# A Nanobody Against an HTH HARE-Type Domain, Round by Round

Our target is the HTH HARE-type domain-containing protein from *Hungatella hathewayi*.

Target sequence: MGYSFLDLAKEVLEYESIPLSVEEIWEAAGRNGLLEKLSSSGTPPFRTLSARIYVDLKNNQDTIFEQVSKRPAKFFLKGQTAGL

Starting nanobody, numbered straight along the chain: QVQLVESGGGVVQTGDSLMLSCTVSGHSISGRAMGWFRQTPRKQREFVAAISGILGIPIYGNSVKGRFTVSRDNAKNMVYLRMNSLKPEDTAVYFCAVARPGKWPITSPERYAYWGQGTQVTVSS

Predicted starting complex, target first:
């Protein structure tokens, strides 16, 4: 049981408190030392993060994520995205 | 013990600019989102602006976009709100706050663990 890309995304969004693009999630994870917690490699990490979020949104009925916008694509945690 | 102290409030005229400061003691603000809220005679606490803790991304309430700028200085443990083109509708007590991690959005008061006592801003016609 390792620390997943989705665990990383959850942690970043819990701290940043705003919708973020995948690039922003990745950058924040780097600044906050979260990248060292990932257990694997082989592909560019941020492309893997993007793929994992979209697969989760598509296939996981219990996803904790939602896509807030499409252009640019931004994501947040489900349920508490009160309008600004 | 965490304390937040706002300063820089006062009485100004429509069209003026004002800069509010928030000094935080007892806790580092690095990595924590910081918010500014205001309370008007209607007594609802209104989101004004916030700045995220890791990337420093600013978010503004619709009524202040383009006029207000939020910023932070983590080395000084301070947060600022520059208010330009002030209107009478901006008259309020302004509070700064330090966020806790969680699922509440940065615009929600429930996101914030520590609050200042507030500073009055009054904008005359």
């Amino acid at each position: 049981m390792g620390y997943s890309f989705l665990d990383l995304a959850k942690e970043v969004l819990e701290y940043e408190s705003i919708p973020l693009s995948v690039e922003e999630i990745w950058e924040a994870a780097g600044r906050n030392g979260l990248l060292e917690k990932l257990s694997s490699s082989g592909t560019p990490p941020f492309r893997t993060l993007s793929a994992r979020i979209y697969v989760d949104l598509k296939n996981n009925q219990d996803t904790i994520f939602e896509q807030v916008s499409k252009r640019p694509a931004k994501f947040f945690l489900k349920g508490q995205t009160a309008g600004l | 013990q965490v304390q937040l102290v706002e300063s820089g409030g006062g009485v100004v005229q429509t069209g003026d600019s004002l800069m509010l400061s928030c000094t935080v003691s007892g806790h580092s603000i690095s990595g924590r989102a910081m918010g500014w809220f205001r309370q008007t005679p209607r007594k609802q606490r209104e989101f004004v602006a916030a700045i995220s803790g890791i990337l420093g991304i600013p978010i503004y309430g619709n009524s202040v976009k383009g006029r207000f700028t939020v910023s932070r200085d983590n080395a000084k443990n301070m947060v600022y709100l520059r208010m330009n083109s002030l209107k009478p509708e901006d008259t309020a007590v302004y509070f700064c706050a330090v966020a806790r991690p969680g699922k509440w959005p940065i615009t929600s008061p429930e996101r914030y663990a520590y609050w200042g006592q507030g500073t009055q801003v009054t904008v005359s016609s």

Everything here, the structures as well as the verdicts on binding, comes from computer prediction, and no experiment stands behind any of it.

## CDR2 and CDR1 at the target's helices

Round 1 paired two mutations in CDR2: Ser52 to Arg and Leu55 to Gly. Ser52 hydrogen-bonded to the target's Glu16 and lay against it. Leu55 reached further along the helices, touching the target's Glu24, Glu27, Ala28 and Arg31, while its backbone hydrogen-bonded to Glu16.

The result was a large predicted loss, and the template stayed as it was. The model could not place the variant reliably, so there were no new contacts to read. One likely factor is that glycine has no side chain to replace leucine's greasy one.

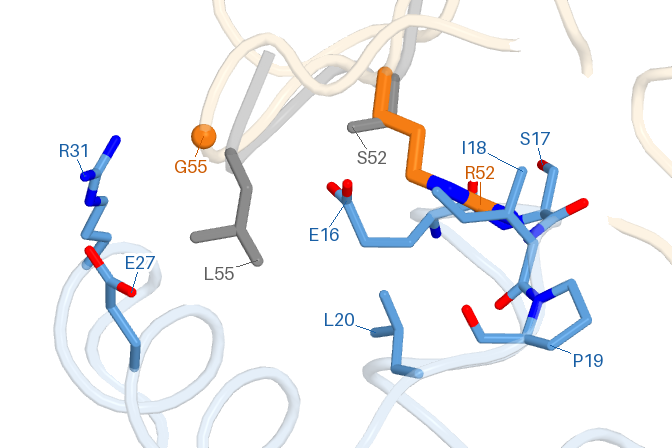
Ser52 to Arg and Leu55 to Gly, with the variant laid onto the earlier design's pose; old side chains are gray, new ones orange, and target residues, including Glu16, Glu27 and Arg31, blue. Throughout, dashed lines are the polar contacts of just the one model drawn; some don't hold up in repeat predictions, and the text doesn't count them.

Round 2 moved to Ala33 in CDR1 and Ile106 in CDR3, and changed both to Tyr. Ala33 only grazed the target's Tyr15 and Ser17. Ile106 did more: its backbone paired with the backbone of the target's Ser17, and it sat against Ser17 and Ile18.

Again came a large predicted loss, with no dependable pose, and the template was kept. Tyrosine is much bigger than alanine, so crowding at position 33 may have contributed, though the pair can't be separated.

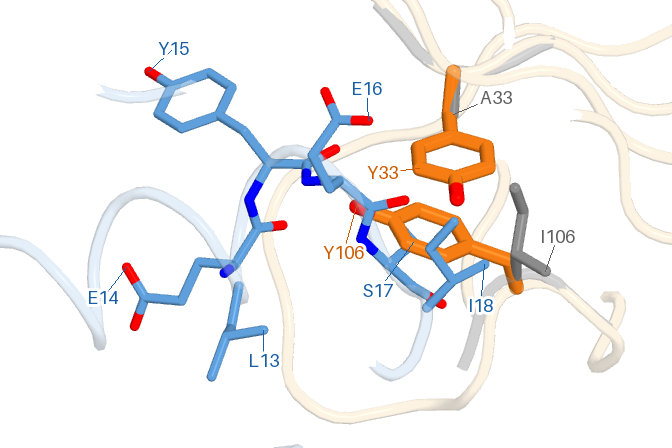
Ala33 to Tyr and Ile106 to Tyr, with the variant laid onto the earlier design's pose, near the target's Tyr15, Ser17 and Ile18.

In round 3 the mutations were neighbors in CDR2, Gly53 to His and Ile54 to Tyr. Gly53 made only slight contact with the target's Glu16. Ile54 was busier, touching the target's Glu16, Ala28, Arg31 and Asn32, with backbone hydrogen bonds to Glu16 and Arg31.

The prediction was a large loss, so the template didn't change. No trustworthy arrangement emerged. Perhaps the larger, partly polar tyrosine suited the space beside Ala28 less well than compact isoleucine did.

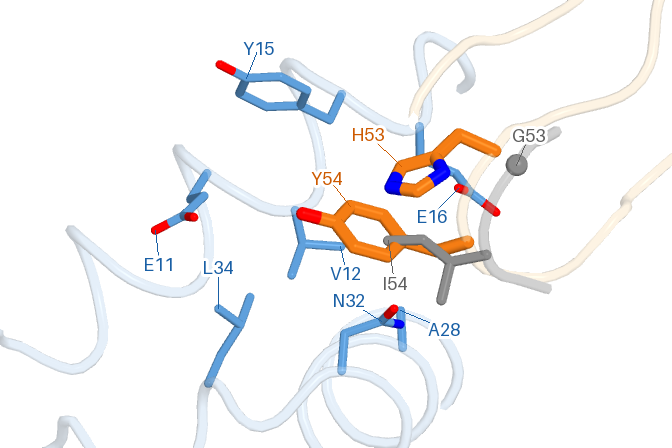
Gly53 to His and Ile54 to Tyr, near the target's Tyr15, Glu16, Ala28 and Asn32.

Round 4 combined Ala33 to Tyr, which we have met, with Leu55 to His. In the template, Ala33 still brushed the target's Tyr15 and Ser17, and Leu55 still covered Glu24, Glu27, Ala28 and Arg31. Would histidine do where glycine had been tried?

A large predicted loss followed, and the template held. With no firm pose, contacts can't tell us why. Histidine is more polar than leucine, which may have cost greasy contact, but Tyr33 was there too.

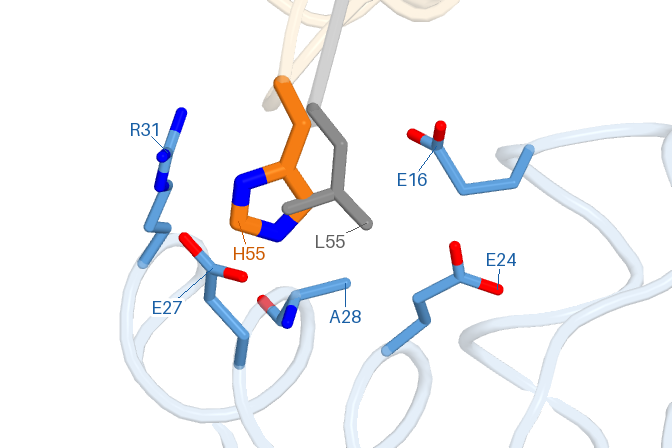
Leu55 to His, with the variant laid onto the earlier design's pose, near the target's Glu24, Glu27, Ala28 and Arg31.

## CDR1, CDR2 and the outer part of CDR3

Round 5 took Gly31 in CDR1 to Ser and Thr107 in CDR3 to Val. Gly31 hardly met the target's Tyr15, and Thr107 rested on the target's Leu84.

This one was a predicted gain, and the double mutant became the new template. Ser31 hydrogen-bonded to the target's Asn32, which glycine, lacking a side chain, could not do through one. Val107 held no lasting contact. Elsewhere, the binder's Arg32 now lay on Tyr15, Pro101 met Glu14, and Gly53 gained a backbone hydrogen bond to Glu16. The new serine bond probably helped, but the two mutations were never tested apart.

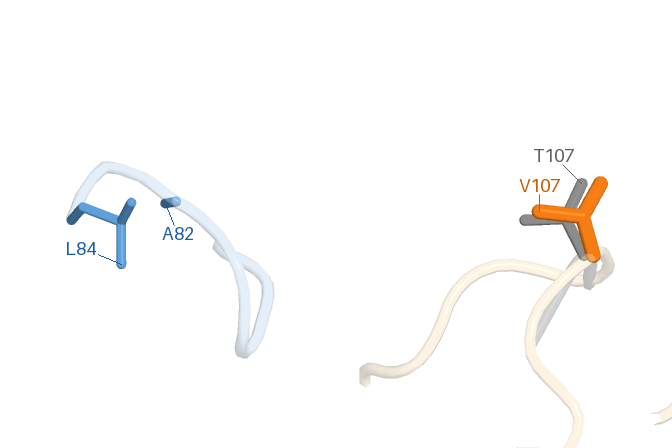
Thr107 to Val, near the target's Ala82 and Leu84.

From that template, round 6 made Ile57 to Arg in CDR2 and Trp104 to Gly in CDR3. Ile57 sat against the target's Ile18, and Trp104 covered the target's Gln80.

The outcome was a predicted loss, and the template stayed. Arg57 kept touching Ile18 and added a salt bridge to the target's Glu24, while Gly104 merely skimmed Gln80. The binder's Ile106 lost its backbone pairing with Ser17, and contacts from Arg32 and Pro101 went as well. A charged side chain is probably a poorer partner for Ile18 than isoleucine, whatever the salt bridge offered.

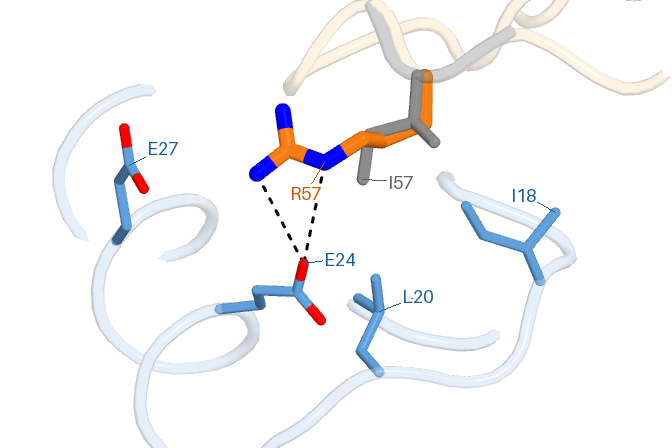
Ile57 to Arg, near the target's Ile18, Leu20, Glu24 and Glu27.

Round 7 tried glutamine twice, Ala33 to Gln and Ile57 to Gln. Ala33 lightly touched the target's Tyr15, Glu16 and Ser17, and Ile57 again sat on Ile18.

We saw a large predicted loss, and no change of template. Gln57 still met Ile18 and hydrogen-bonded to Glu24, yet the binder's Gly102 lost its backbone pairing with the target's Glu14. As with arginine, extra polar contact at 57 did not bring a better prediction, perhaps because Ile18 favors a greasy partner.

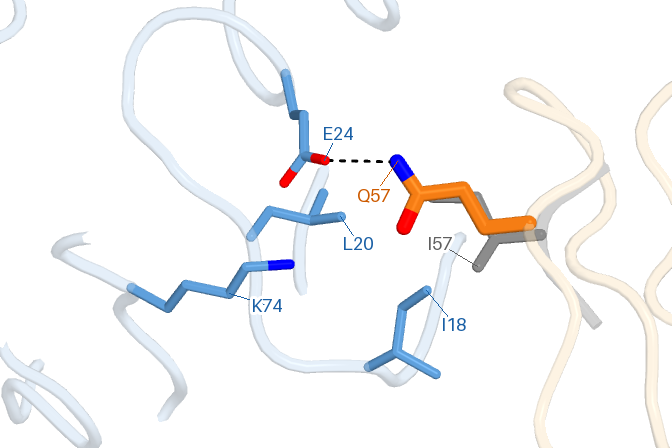
Ile57 to Gln, near the target's Ile18, Leu20, Glu24 and Lys74.

Round 8 set Gly53 to Pro beside Pro101 to Asp. Gly53 gave a backbone hydrogen bond to the target's Glu16, and Pro101 nestled against Glu14 and Tyr15.

The verdict was no real predicted change, so the template was retained. Pro53 now touched Tyr15 and Glu16, while Asp101 lost its steady hold on the target. Ser31 gave up its hydrogen bond to Asn32, and Gly102 its pairing with Glu14, but Ile54 and Ile57 picked up contacts. Gains and losses may simply have offset each other.

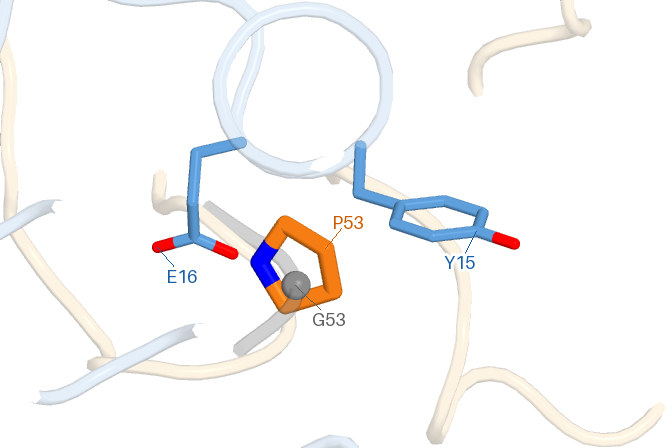
Gly53 to Pro, near the target's Tyr15 and Glu16.

Round 9 brought back Trp104 to Gly, this time alongside Arg32 to His in CDR1. Arg32 lay on the target's Tyr15, and Trp104 on Gln80.

Here we had a predicted gain, and a new template. His32 made no steady contact, but the binder's Ser31 and Ile54 both moved onto Tyr15. Gly104 formed a backbone hydrogen bond to Gln80, and Pro105 reached Leu84. Neither mutation can claim the credit. Still, Gly104 had now appeared in both a loss and a gain, so its company clearly mattered.

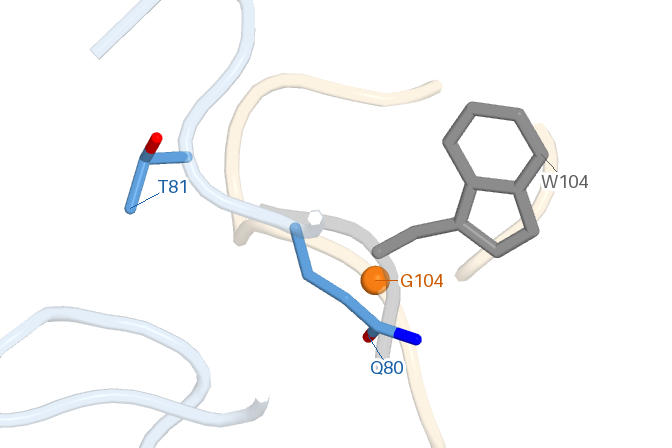
Trp104 to Gly, near the target's Gln80 and Thr81.

## Around the target's Tyr15 and Ile18

In round 10 the mutations were Gly56 to Asn in CDR2 and Pro101 to Leu in CDR3. Gly56 just brushed the target's Glu16, and Pro101 rested on Tyr15.

It was a predicted loss, and the template stood. Asn56 and Leu101 touched the same residues as before. Val107, which had come to rest on the target's Leu84, lost that contact, while Leu55 added one with Glu16. These small shifts don't really explain the result.

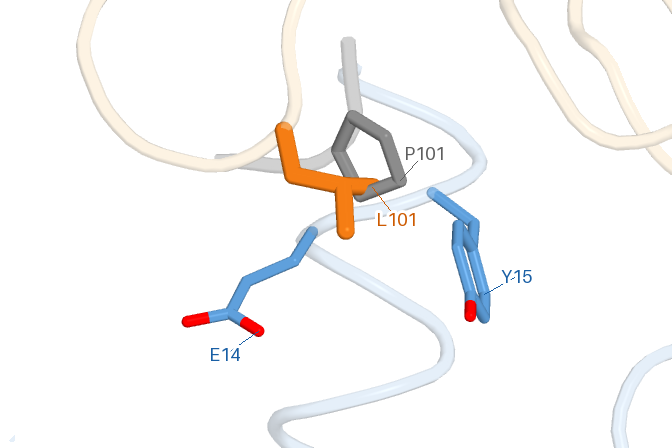
Pro101 to Leu, near the target's Glu14 and Tyr15.

Round 11 put Ser52 to Thr together with Pro101 to Arg. Ser52 hydrogen-bonded to the target's Glu16, and Pro101 sat on Tyr15.

The prediction showed a large loss, leaving the template alone. Oddly, both new residues looked good locally: Thr52 kept the Glu16 bond and added contact with Ile18, and Arg101 hydrogen-bonded to Tyr15. But the binder's Gly102 and Ile106 lost their backbone pairings with Glu14 and Ser17. Those losses probably outweighed the local gains.

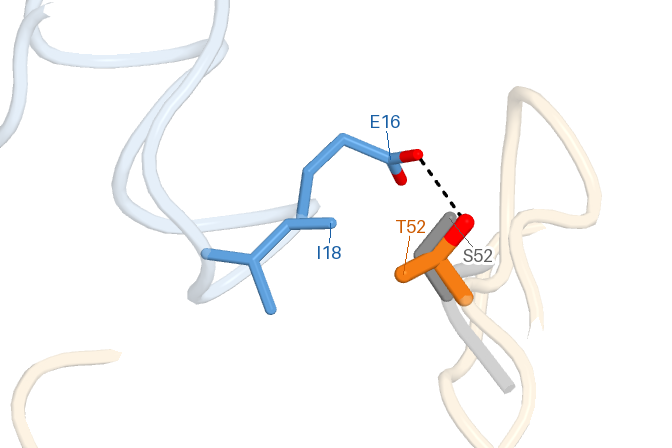
Ser52 to Thr, near the target's Glu16 and Ile18.

Round 12 reversed an earlier mutation, Ser31 to Gly, and added Gly104 to Ile. Ser31 touched the target's Tyr15 and hydrogen-bonded to Asn32; Gly104 held Gln80 through its backbone.

That gave a predicted loss, and the template was kept. Gly31 only skimmed Tyr15, and Ile104 found no stable contact. Ile106 again lost its pairing with Ser17. Losing serine's polar side chain, and with it the bond to Asn32, likely hurt, though Ile104 may share the blame.

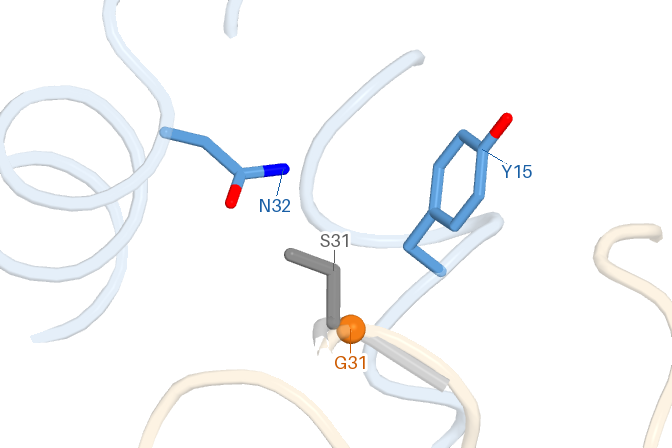
Ser31 to Gly, near the target's Tyr15 and Asn32.

Round 13 returned to Ser52 to Thr, now with Gly104 to Leu. The old residues were as we left them, Ser52 bonded to the target's Glu16 and Gly104 to Gln80.

Another predicted loss, and the same template went forward. Thr52 repeated its contacts with Glu16 and Ile18. Leu104 dropped the Gln80 bond and merely grazed Thr81, while Ile54 left Tyr15 and Pro105 left Leu84. Leucine's bulk, compared with glycine, may have disturbed this stretch of CDR3.

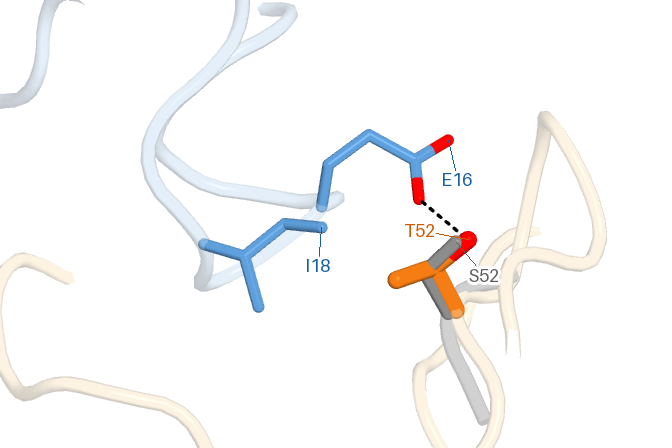
Ser52 to Thr, near the target's Glu16 and Ile18.

## CDR2 and CDR3 together

Round 14 used Ser52 to Thr once more, paired with Pro105 to Ser. Ser52 had its usual bond to the target's Glu16, and Pro105 lay against Gln80 and Leu84.

This time there was a predicted gain, and the pair entered the template. Thr52 again held Glu16 and touched Ile18. Ser105 stayed on Leu84 and hydrogen-bonded to the backbone of the target's Ala82. Proline's side chain cannot make such a bond, so the serine probably contributed, but Thr52 came with it.

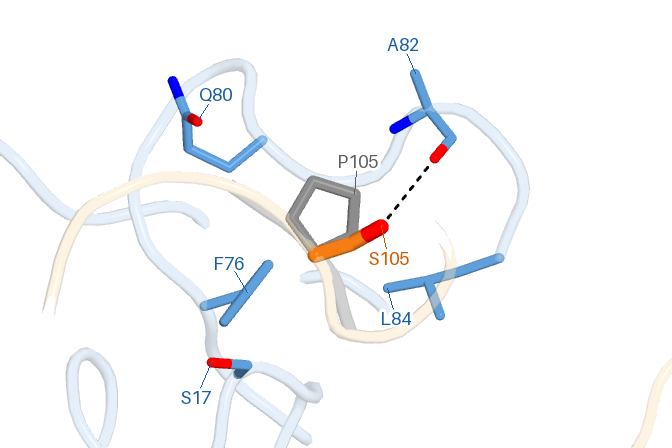
Pro105 to Ser, near the target's Gln80, Ala82 and Leu84.

Round 15 changed Thr52 to His and Gly102 to Lys. Thr52 held the target's Glu16 and Ile18, and Gly102 paired backbone to backbone with Glu14.

A large predicted loss resulted, so the template remained. The model offered no pose worth reading. Histidine is larger than threonine and may have fitted poorly, but Lys102 is just as open to suspicion.

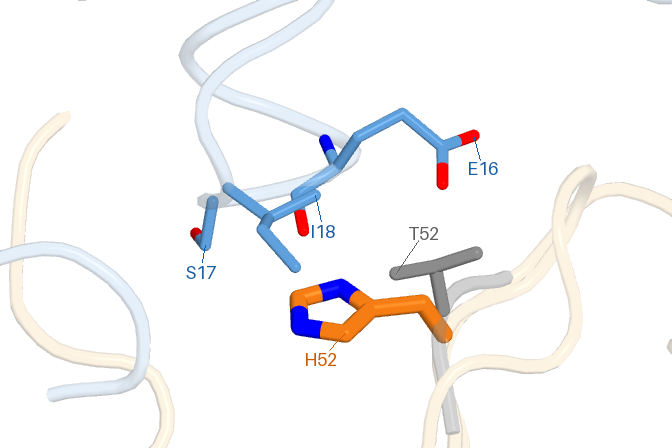
Thr52 to His, near the target's Glu16, Ser17 and Ile18.

Round 16 tested Ser31 to Ile with Gly53 to Asn. Ser31 touched the target's Tyr15 and hydrogen-bonded to Asn32, and Gly53 made its backbone bond to Glu16.

The predicted loss was large, and the template survived. Asn53 kept the backbone bond, but Ile31 lost steady contact, and Gly102 lost its pairing with Glu14. Isoleucine's side chain cannot hydrogen-bond to Asn32, which probably mattered.

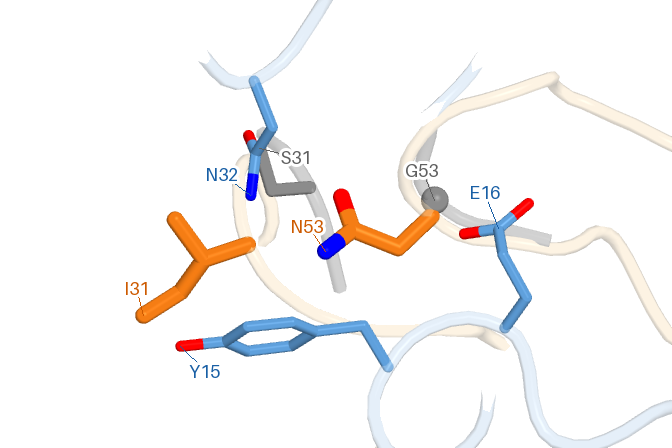
Ser31 to Ile and Gly53 to Asn, near the target's Tyr15, Glu16 and Asn32.

Round 17 went to Leu55 to Asp and Ser105 to Ile. Leu55 still spanned the target's Glu24, Glu27, Ala28 and Arg31, and Ser105 held Ala82 and Leu84.

It brought a large predicted loss, with no reliable pose and no new template. Aspartate would put a negative charge among Glu16, Glu24 and Glu27, a likely source of repulsion, even with Arg31 nearby.

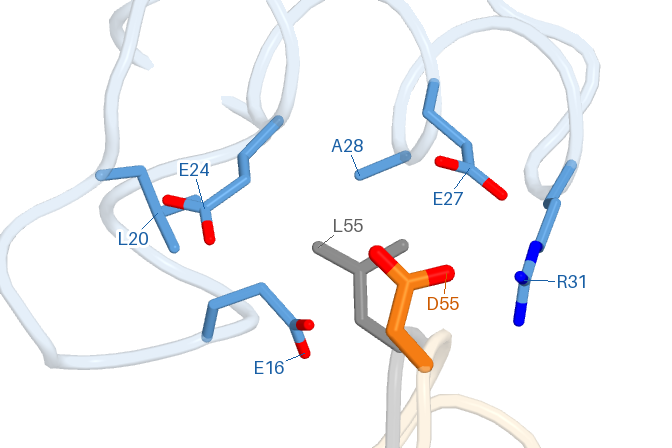
Leu55 to Asp, with the variant laid onto the earlier design's pose, near the target's Glu24, Glu27, Ala28 and Arg31.

Round 18 joined Gly53 to Glu with Arg111 to Val in CDR3. Gly53 had its backbone bond to the target's Glu16. Arg111's side chain hydrogen-bonded to Ser17 and to the backbone of Glu14.

The prediction was a large loss, and the template was unchanged. Once more no pose could be trusted. Glu53 would bring like charge toward Glu16, a plausible problem, while Val111 could not replace arginine's hydrogen bonds.

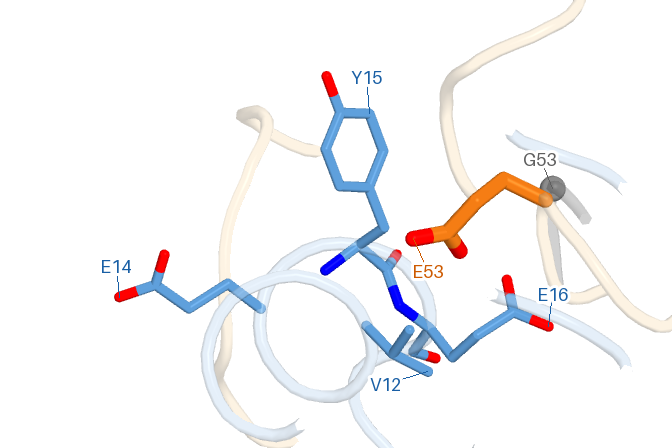
Gly53 to Glu, with the variant laid onto the earlier design's pose, near the target's Glu14, Tyr15 and Glu16.

The template from round 14 therefore finished as the best design, a large predicted gain over the start. It carried Ser31, His32, Thr52, Gly104, Ser105 and Val107.

Final nanobody: QVQLVESGGGVVQTGDSLMLSCTVSGHSISSHAMGWFRQTPRKQREFVAAITGILGIPIYGNSVKGRFTVSRDNAKNMVYLRMNSLKPEDTAVYFCAVARPGKGSIVSPERYAYWGQGTQVTVSS

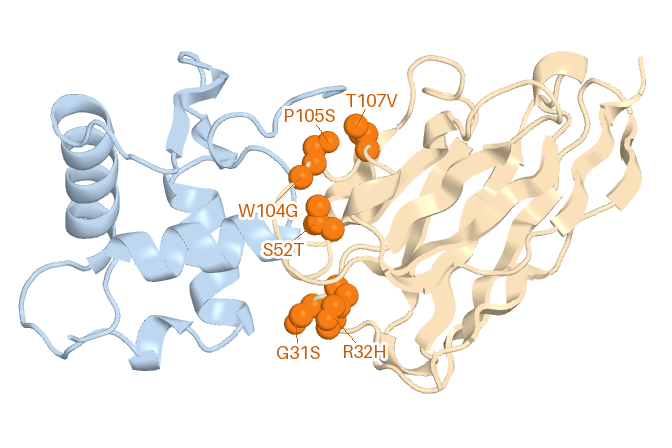
The whole final complex, target pale blue and binder pale orange, with the side chains that differ from the start as orange spheres.

## What this target wants from a binder

The predictions favor a greasy CDR2 ridge against the target's helices. Leu55 should stay large and nonpolar: Gly, His and Asp all came with large losses, though always beside another mutation. Ile54 looks similar on thinner evidence. At 57, isoleucine suits Ile18, and polar contacts with Glu24 did not rescue Arg or Gln.

Around Glu16, position 52 favors a small hydroxyl side chain. Thr worked in the final design but also appeared in two losses, so it is compatible rather than sufficient; Arg and His fared badly. Keep Gly53, since His, Asn and Glu all came with large losses, while Pro came out even. Keep position 33 small too.

In CDR1, Ser31 is favored for its reach to Tyr15 and Asn32. In CDR3, Pro101 is the safest choice seen, as Leu and Arg accompanied losses and Asp no change. Protect the backbone pairings of Gly102 with Glu14 and Ile106 with Ser17, and keep Arg111 for its hydrogen bonds.

Near the target's tail, favor Gly104 over Ile or Leu, and a small polar Ser105 that can reach Ala82. Above all, be wary of trading greasy contact for charge, or of judging a mutation by one new bond. Most mutations here were tested in pairs, so these are leads to test singly, not settled rules.